# A nanobody interface on a molybdopterin synthase sulfur carrier

The target was the molybdopterin synthase sulfur carrier subunit of a Chloroflexota bacterium, possibly a single domain of it. The site comprised helical segments and their neighbouring loops.

Target sequence: MSTKIKIPTPLRRHTNGLSTIEIAANENVRDTLCTLTAQYPTIGERLFDSRGQVKSHINIFLNNEDIRFLNGLETNVQDGDTVALLPALAGG

Starting nanobody (VHH): DVQLQASGGGSVQAGGSLRLSCVASQNLSPYSDRGWYRQVPGSQRERVALIFFESKTYAGSVEGRFTISRDNAKNSIYLQMNNLKPEDSAVYYCRAITTRRYWGQGTQVTVSS

Predicted structure:
């Protein structure tokens, strides 16, 4: 029924201090992030550039796998999955 | 809750055009993606077009023929469908992602040979 999003420490001021947000089930990673930004509007500009691409200083993992090695933002998400937002090595 | 009202479907000859409209009951966040999906009986609903910020994405089968657009002042999204083919016949649904996934009621598009 839902997917969890793990929020890295630098972004928790945008999620009322929460480290984990539960999101209604969505088809893919992009939908999951869009739902997050609808609940916490100020996190959106930290996640996306003006073209709708994820900013380069953020890595996204689905169940411990980097989505860049899957299908990117189109990677399918299943009920009970965890999407983790992590700072990139160069970002930060 | 958000309600989405889709319209603009109908019957048209192959090669014709239709414009679908979808009006949201309230303003949508700029971070809400919006899109059009379609479904024929017995199949899964398939993605047709999405709009997210300035990015527009289309299913390969409709690229070059369909155009998604939005008018934020009217809380609306549109699908301009040109050069329609019989395989485009389906019920078309608009969708918006906010706190959850919201679907419109669907509008039938029928394209005759």
């Amino acid at each position: 029924m839902s997917t969890k999003i793990k929020i890295p420490t630098p972004l928790r001021r945008h999620t009322n201090g929460l480290s984990t947000i539960e999101i209604a089930a969505n088809e893919n990673v992009r939908d999951t992030l869009c739902t997050l930004t609808a609940q916490y509007p100020t996190i959106g500009e930290r996640l996306f550039d003006s073209r709708g691409q994820v900013k380069s200083h953020i890595n996204i993992f689905l169940n411990n796998e980097d989505i860049r090695f899957l299908n990117g933002l189109e990677t399918n998400v299943q009920d009970g999955d965890t999407v983790a937002l992590l700072p990139a090595l160069a970002g930060g | 809750d958000v309600q989405l009202q889709a319209s603009g479907g109908g019957s048209v000859q192959a090669g014709g055009s239709l414009r679908l409209s979808c009006v949201a009951s309230q303003n949508l966040s700029p971070y809400s993606d919006r899109g059009w999906y379609r479904q024929v009986p017995g199949s899964q609903r398939e993605r047709v077009a999405l709009i997210f910020f300035e990015s527009k994405t289309y299913a390969g089968s409709v690229e070059g023929r369909f155009t998604i657009s939005r008018d934020n002042a009217k809380n609306s999204i549109y699908l301009q469908m040109n050069n329609l083919k019989p395989e485009d016949s389906a019920v078309y649904y608009c969708r918006a992602i906010t706190t959850r996934r919201y679907w419109g009621q669907g509008t039938q598009v029928t394209v005759s040979s």

Residues were numbered sequentially along each chain, without an antibody numbering scheme. Each round modified the best design so far, termed the parent sequence. All structures and binding outcomes were computed, and none was tested experimentally.

## The CDR2 and CDR3 surfaces

In round 1, the swaps T57I and T98A were together predicted to tighten binding. The starting nanobody had no reliable placement on the target. In the variant, Ile57 of CDR2 grazed target Arg30 and Glu74, while the backbone of Ala98 in CDR3 hydrogen-bonded to target Thr35. Neither swap could be credited alone, and both were carried forward.

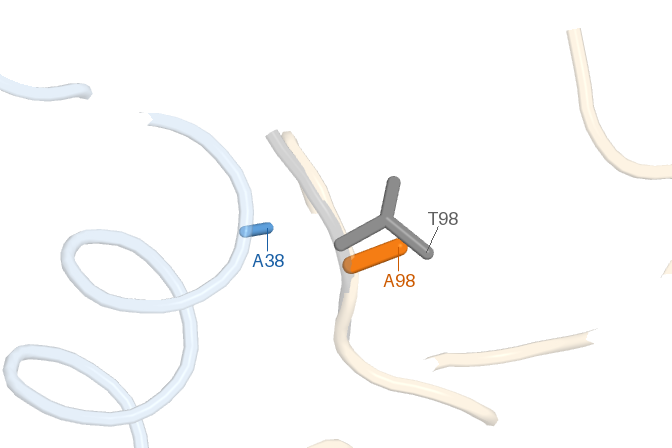
The T98A swap near target Ala38, with the old side chain in gray, the new one in orange and target residues in blue. In every panel, a dashed line is a polar contact in that particular model; only those that persist from model to model count as bonds in the text.

In round 2, R95M with I97L pushed predicted binding sharply downward, and the complex could no longer be modelled with confidence. In the parent's CDR3, Arg95 had formed salt bridges with target Glu27 and Asp31, and Ile97 had rested against Asp31 and Cys34. Methionine cannot pair with these acids, a plausible cause, although the leucine may have contributed.

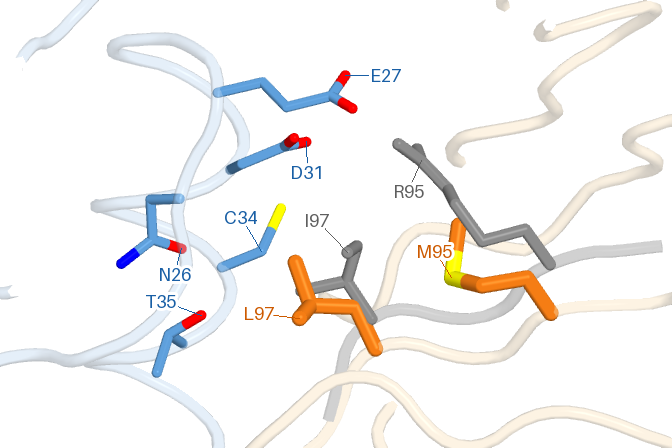
The R95M and I97L swaps with target Glu27, Asp31, Cys34 and Thr35.

With F53Y, in round 3, the nanobody was expected to bind worse. Like the phenylalanine, this CDR2 tyrosine lay against Ser50, Arg51 and Gly52 of a target loop. The unchanged contacts did not explain the loss, though the added hydroxyl may have been poorly accommodated.

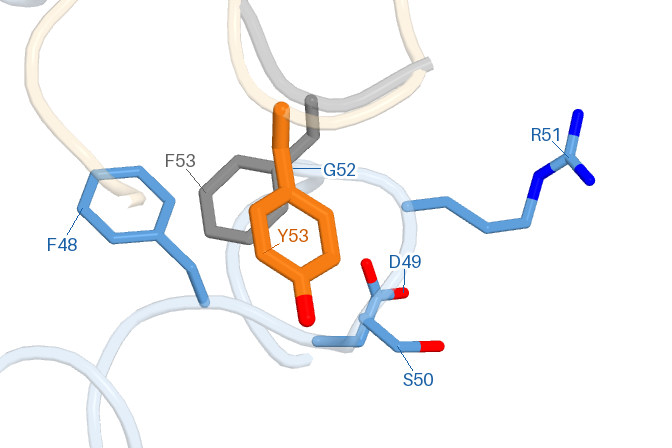
The F53Y swap beside target residues Phe48 to Gly52.

Round 4 combined L50W and F52W in CDR2, a predicted loss for binding. Leu50 had only brushed target Arg30, and Trp50 added a slight contact with Glu74. Trp52 retained the packing of Phe52 against target Arg30, Cys34, Phe48 and Gly52, and gained a hydrogen bond to the Gly52 backbone. However, binder Asp33 lost contact with Cys34, and binder Ser55 lost its hydrogen bond to the Arg51 backbone. The larger rings may have displaced their neighbours.

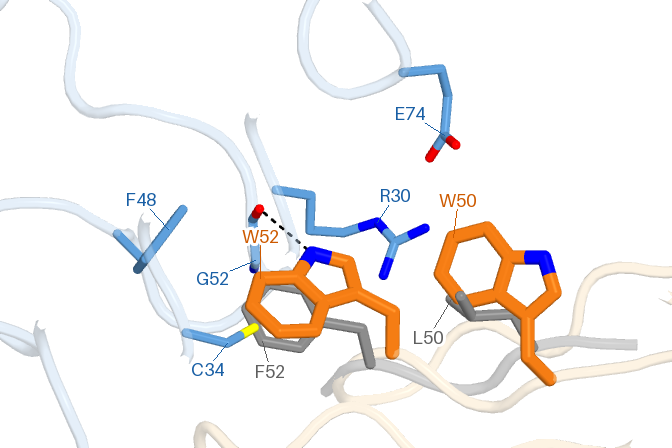
The L50W and F52W swaps with target Arg30, Cys34, Phe48, Gly52 and Glu74.

## The helical face

Modelling in round 5 suggested that Y31D weakened binding greatly, leaving no dependable pose. In CDR1, Tyr31 had nestled against target Thr37, Gly44 and Phe48 and hydrogen-bonded to the backbone of Glu45. Aspartate was probably too short to fill this space, and it brought a charge to a surface that had held an aromatic ring.

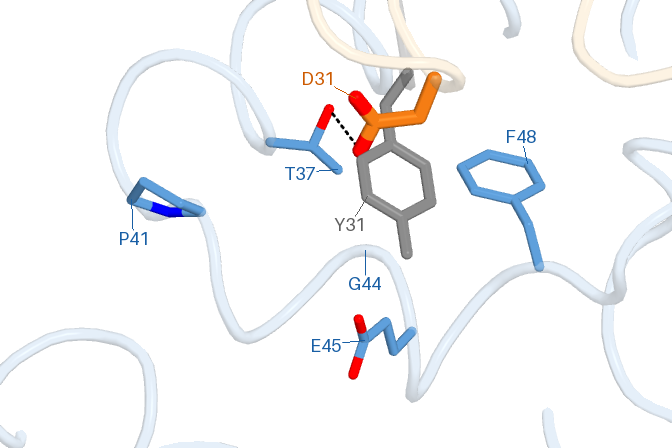
The Y31D swap with target Thr37, Gly44, Glu45 and Phe48.

In round 6, the I97V variant and the parent sequence were predicted to bind about equally. Valine preserved the CDR3 packing against target Asp31 and Cys34, so the extra carbon of isoleucine appeared dispensable. The parent was retained.

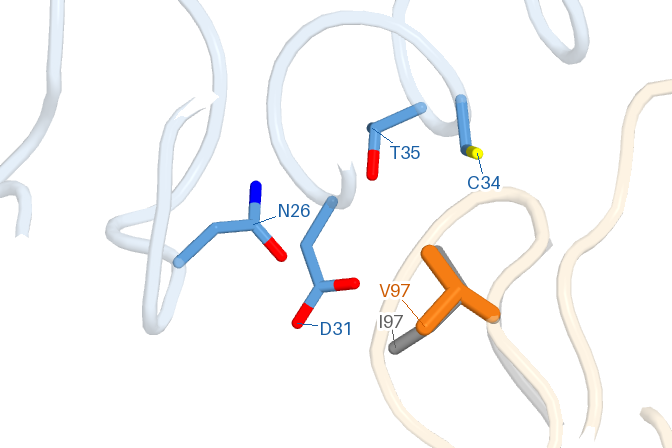
The I97V swap with target Asp31, Cys34 and Thr35.

Introduced together in round 7, Y31S and F52M loosened predicted binding severely, and no convincing complex emerged. The pair removed the CDR1 and CDR2 rings that had both contacted target Phe48. Small serine and flexible methionine presumably reproduced that packing poorly, but their separate effects were unresolved.

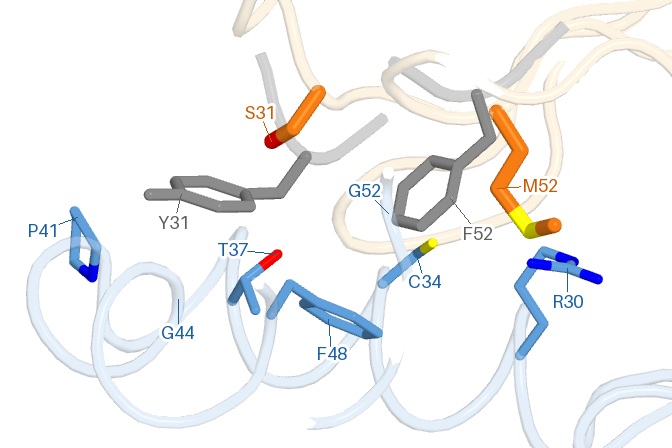
The Y31S and F52M variant laid onto the earlier pose, with target Arg30, Cys34, Thr37, Gly44, Phe48 and Gly52.

In round 8, D33W drove computed binding far down. Asp33 of CDR1 had sat against target Arg30 and Cys34, close to the like charge of target Asp31. Tryptophan removed that charge, yet the variant had no reliable placement, suggesting too little room for an indole.

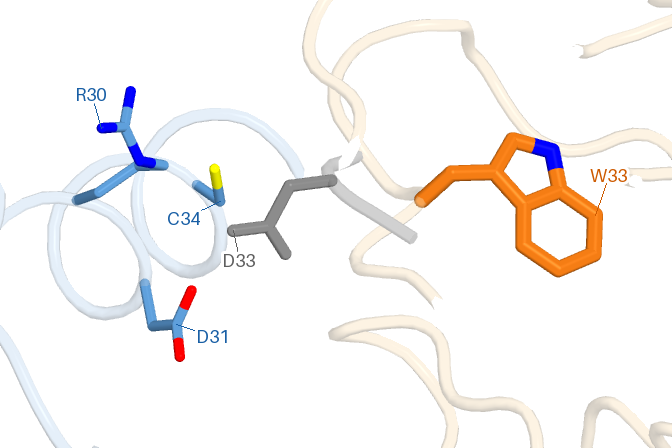
The D33W variant laid onto the earlier pose, with target Arg30, Asp31 and Cys34.

With A98E, in round 9, the nanobody ended up binding worse in the model. The backbone hydrogen bond from this CDR3 position to target Thr35 gave way to glancing contacts with Cys34, Thr35 and Ala38. The longer, charged side chain found no complementary partner and may have shifted the loop.

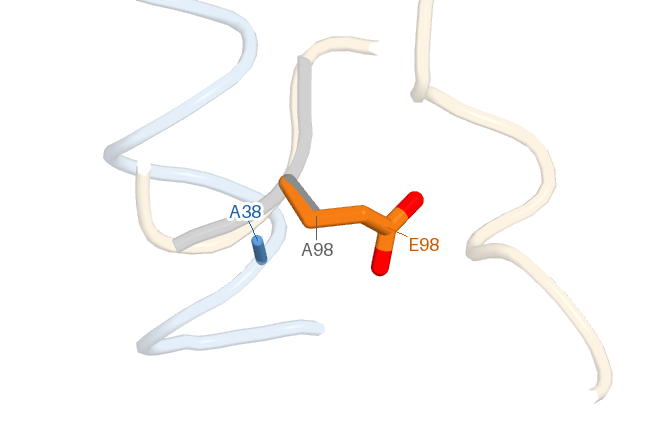
The A98E swap near target Ala38.

Round 10 tested D33S, a large predicted gain for binding. Serine kept the contact with target Arg30, gave up that with Cys34, and removed the negative charge near target Asp31. Binder Ile57 also settled against Glu74. Relieving repulsion without adding bulk would explain why serine helped where tryptophan had not. This variant became the parent sequence.

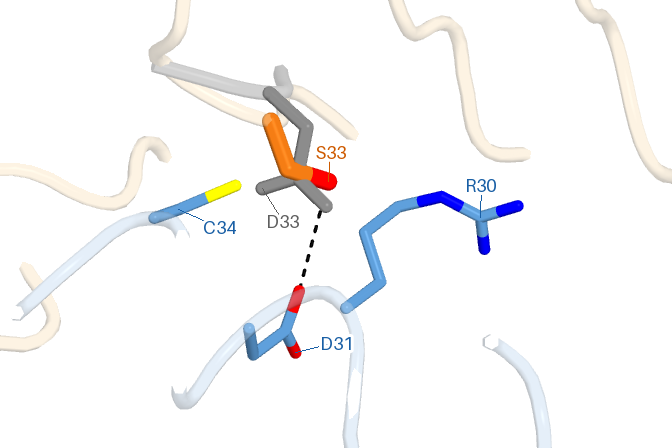
The D33S swap with target Arg30, Asp31 and Cys34.

## The region around target Asp31

The calculations in round 11 indicated that I57P with R95E weakened binding. Proline only skimmed target Glu74, against which Ile57 had packed. Glu95 replaced the salt bridges to target Glu27 and Asp31 with a like charge near Asp31, and binder Ser33 lost its Arg30 contact. Binder Arg101 formed a new salt bridge with Asp31, perhaps cushioning the charge reversal. The loss could not be divided between the swaps.

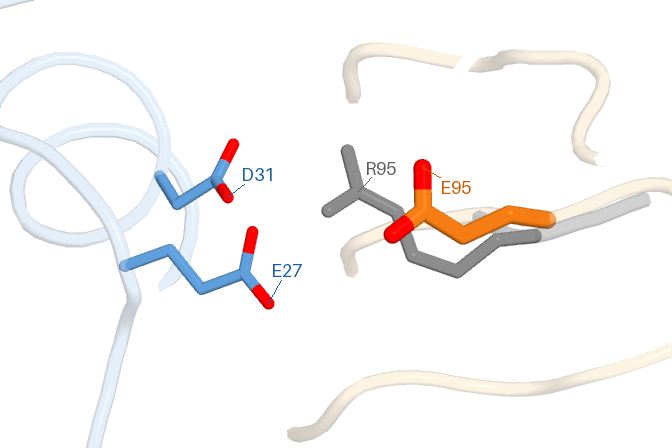
The R95E swap with target Glu27 and Asp31.

In round 12, the variant carrying S33A and A98T was predicted to bind far more weakly than the parent sequence, and its pose was uncertain. Ser33 had leaned on target Arg30, while Ala98 in this parent only lightly touched Cys34, Thr35 and Ala38. These modest contacts did not account for so large a loss. Either the missing serine hydroxyl or the restored, branched threonine could have mattered.

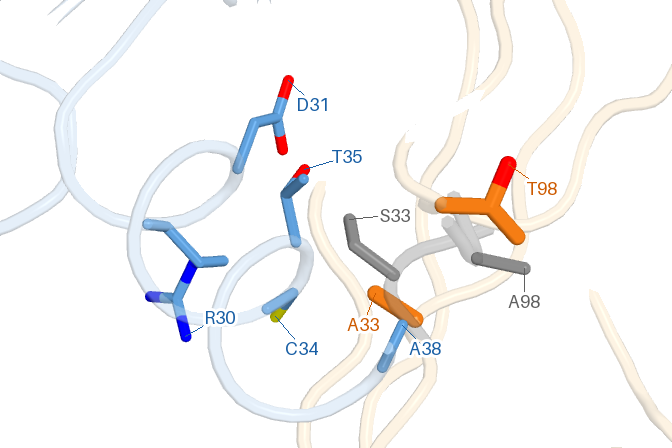
The S33A and A98T swaps with target Arg30, Asp31, Cys34, Thr35 and Ala38.

## Target Phe48 and the adjoining loop

Built into the parent sequence in round 13, F53A and T99I greatly loosened predicted binding, and no trustworthy pose remained. Phe53 had covered target Ser50, Arg51 and Gly52, whereas Thr99 of CDR3 had merely grazed Thr35, Ala38 and Gln39. Removing the ring seemed the likelier cause, although it was not tested alone.

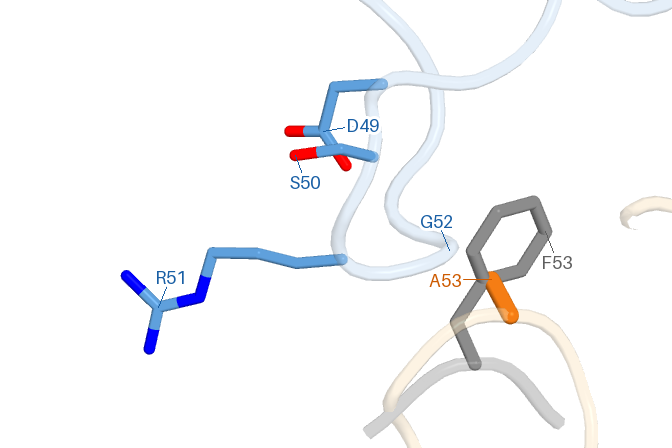
The F53A swap beside target residues Asp49 to Gly52.

In round 14, F53H sent predicted binding steeply downward. Histidine still met target Ser50 and Gly52 but no longer Arg51. Binder Glu54 gained a contact with Ser50, while Ser33 parted from target Arg30 and Ile57 from Glu74. Taken with the tyrosine result, this suggested that polar rings suited the position poorly.

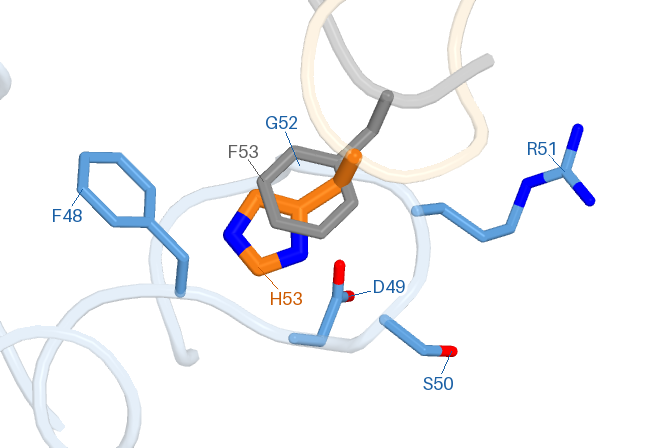
The F53H swap beside target residues Phe48 to Gly52.

With Y31L, in round 15, the nanobody was expected to bind much worse. Leucine reached target Thr37 and Gly44 but lost both Phe48 and the hydrogen bond to the Glu45 backbone. Binder Phe53 picked up Phe48, and Ser33 lost Arg30. Hydrophobicity alone apparently could not replace the reach and hydroxyl of tyrosine.

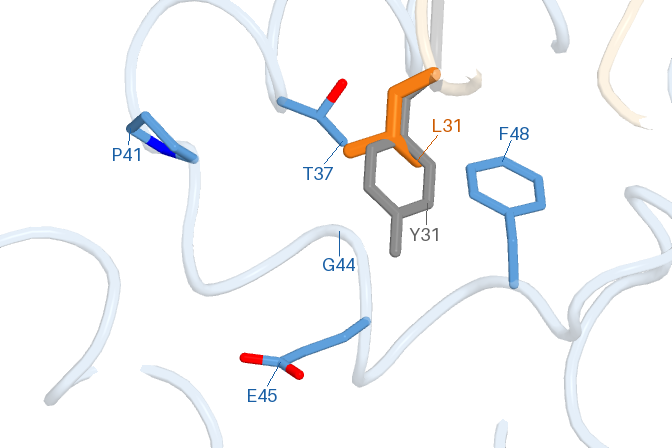
The Y31L swap with target Thr37, Gly44, Glu45 and Phe48.

Round 16 introduced Y31N, a loss for modelled binding. Of the tyrosine's partners, asparagine retained only target Thr37. Binder Phe53 met Phe48, and Glu54 packed against target Ser50 with a hydrogen bond between their backbones, while the Ser33 and Ile57 contacts were lost. The added CDR2 contacts may explain why asparagine cost less than leucine.

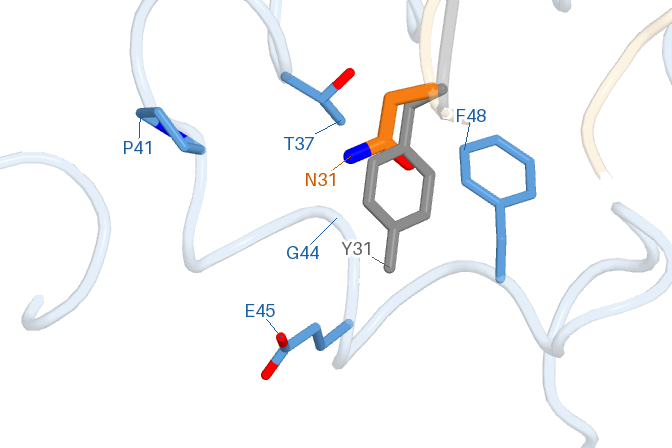
The Y31N swap with target Thr37, Gly44, Glu45 and Phe48.

In round 17, F53L was predicted to strengthen binding. Leucine kept target Gly52 and exchanged Ser50 and Arg51 for the hydrophobic Phe48. Binder Glu54 took over the packing against Ser50 and formed a backbone-to-backbone hydrogen bond with it, although Ile57 left Glu74. Similar neighbouring contacts had accompanied Y31N, but here Tyr31 remained in place. A compact, nonpolar side chain seemed to fit best, and the swap was kept.

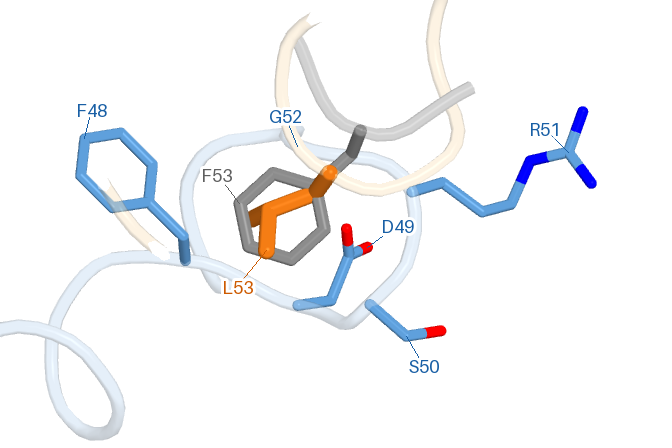
The F53L swap beside target residues Phe48 to Gly52.

## The complete interface

The best design carried D33S, F53L, T57I and T98A. It was predicted to bind far better than the starting nanobody, and its interface was modelled with confidence.

Final sequence: DVQLQASGGGSVQAGGSLRLSCVASQNLSPYSSRGWYRQVPGSQRERVALIFLESKIYAGSVEGRFTISRDNAKNSIYLQMNNLKPEDSAVYYCRAIATRRYWGQGTQVTVSS

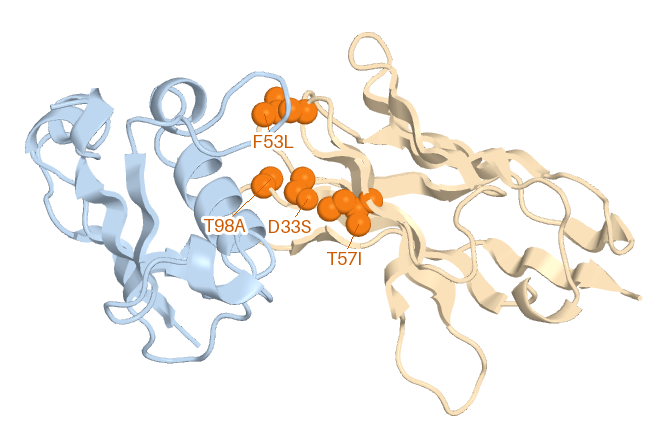
The final complex, with the target in pale blue, the nanobody in pale orange and side chains that differ from the start as orange spheres.

The predictions favoured a binder that gathered Tyr31, Phe52 and Leu53 around target Phe48. Tyrosine, which also hydrogen-bonded to the Glu45 backbone, outperformed every replacement at position 31. Position 53 preferred leucine to phenylalanine, and both to polar rings. Phe52 extended the packing to target Arg30, Cys34 and Gly52, though it was never varied alone. Beside these residues, binder Glu54 and Ser55 hydrogen-bonded to the target loop's backbone, Leu50 rested on Arg30, and framework Arg47 paired with Glu74 despite lying near the like-charged Arg30.

Near target Glu27 and Asp31, the models supported a positive partner such as Arg95, small neutral serine at binder position 33, and isoleucine or valine at 97. They argued against acid or bulk at 33, glutamate at 98, and shorter side chains at 31. Paired swaps also cautioned, less conclusively, against removing the charge at 95, enlarging positions 50 and 52 together, or combining alanine at 33 with threonine at 98.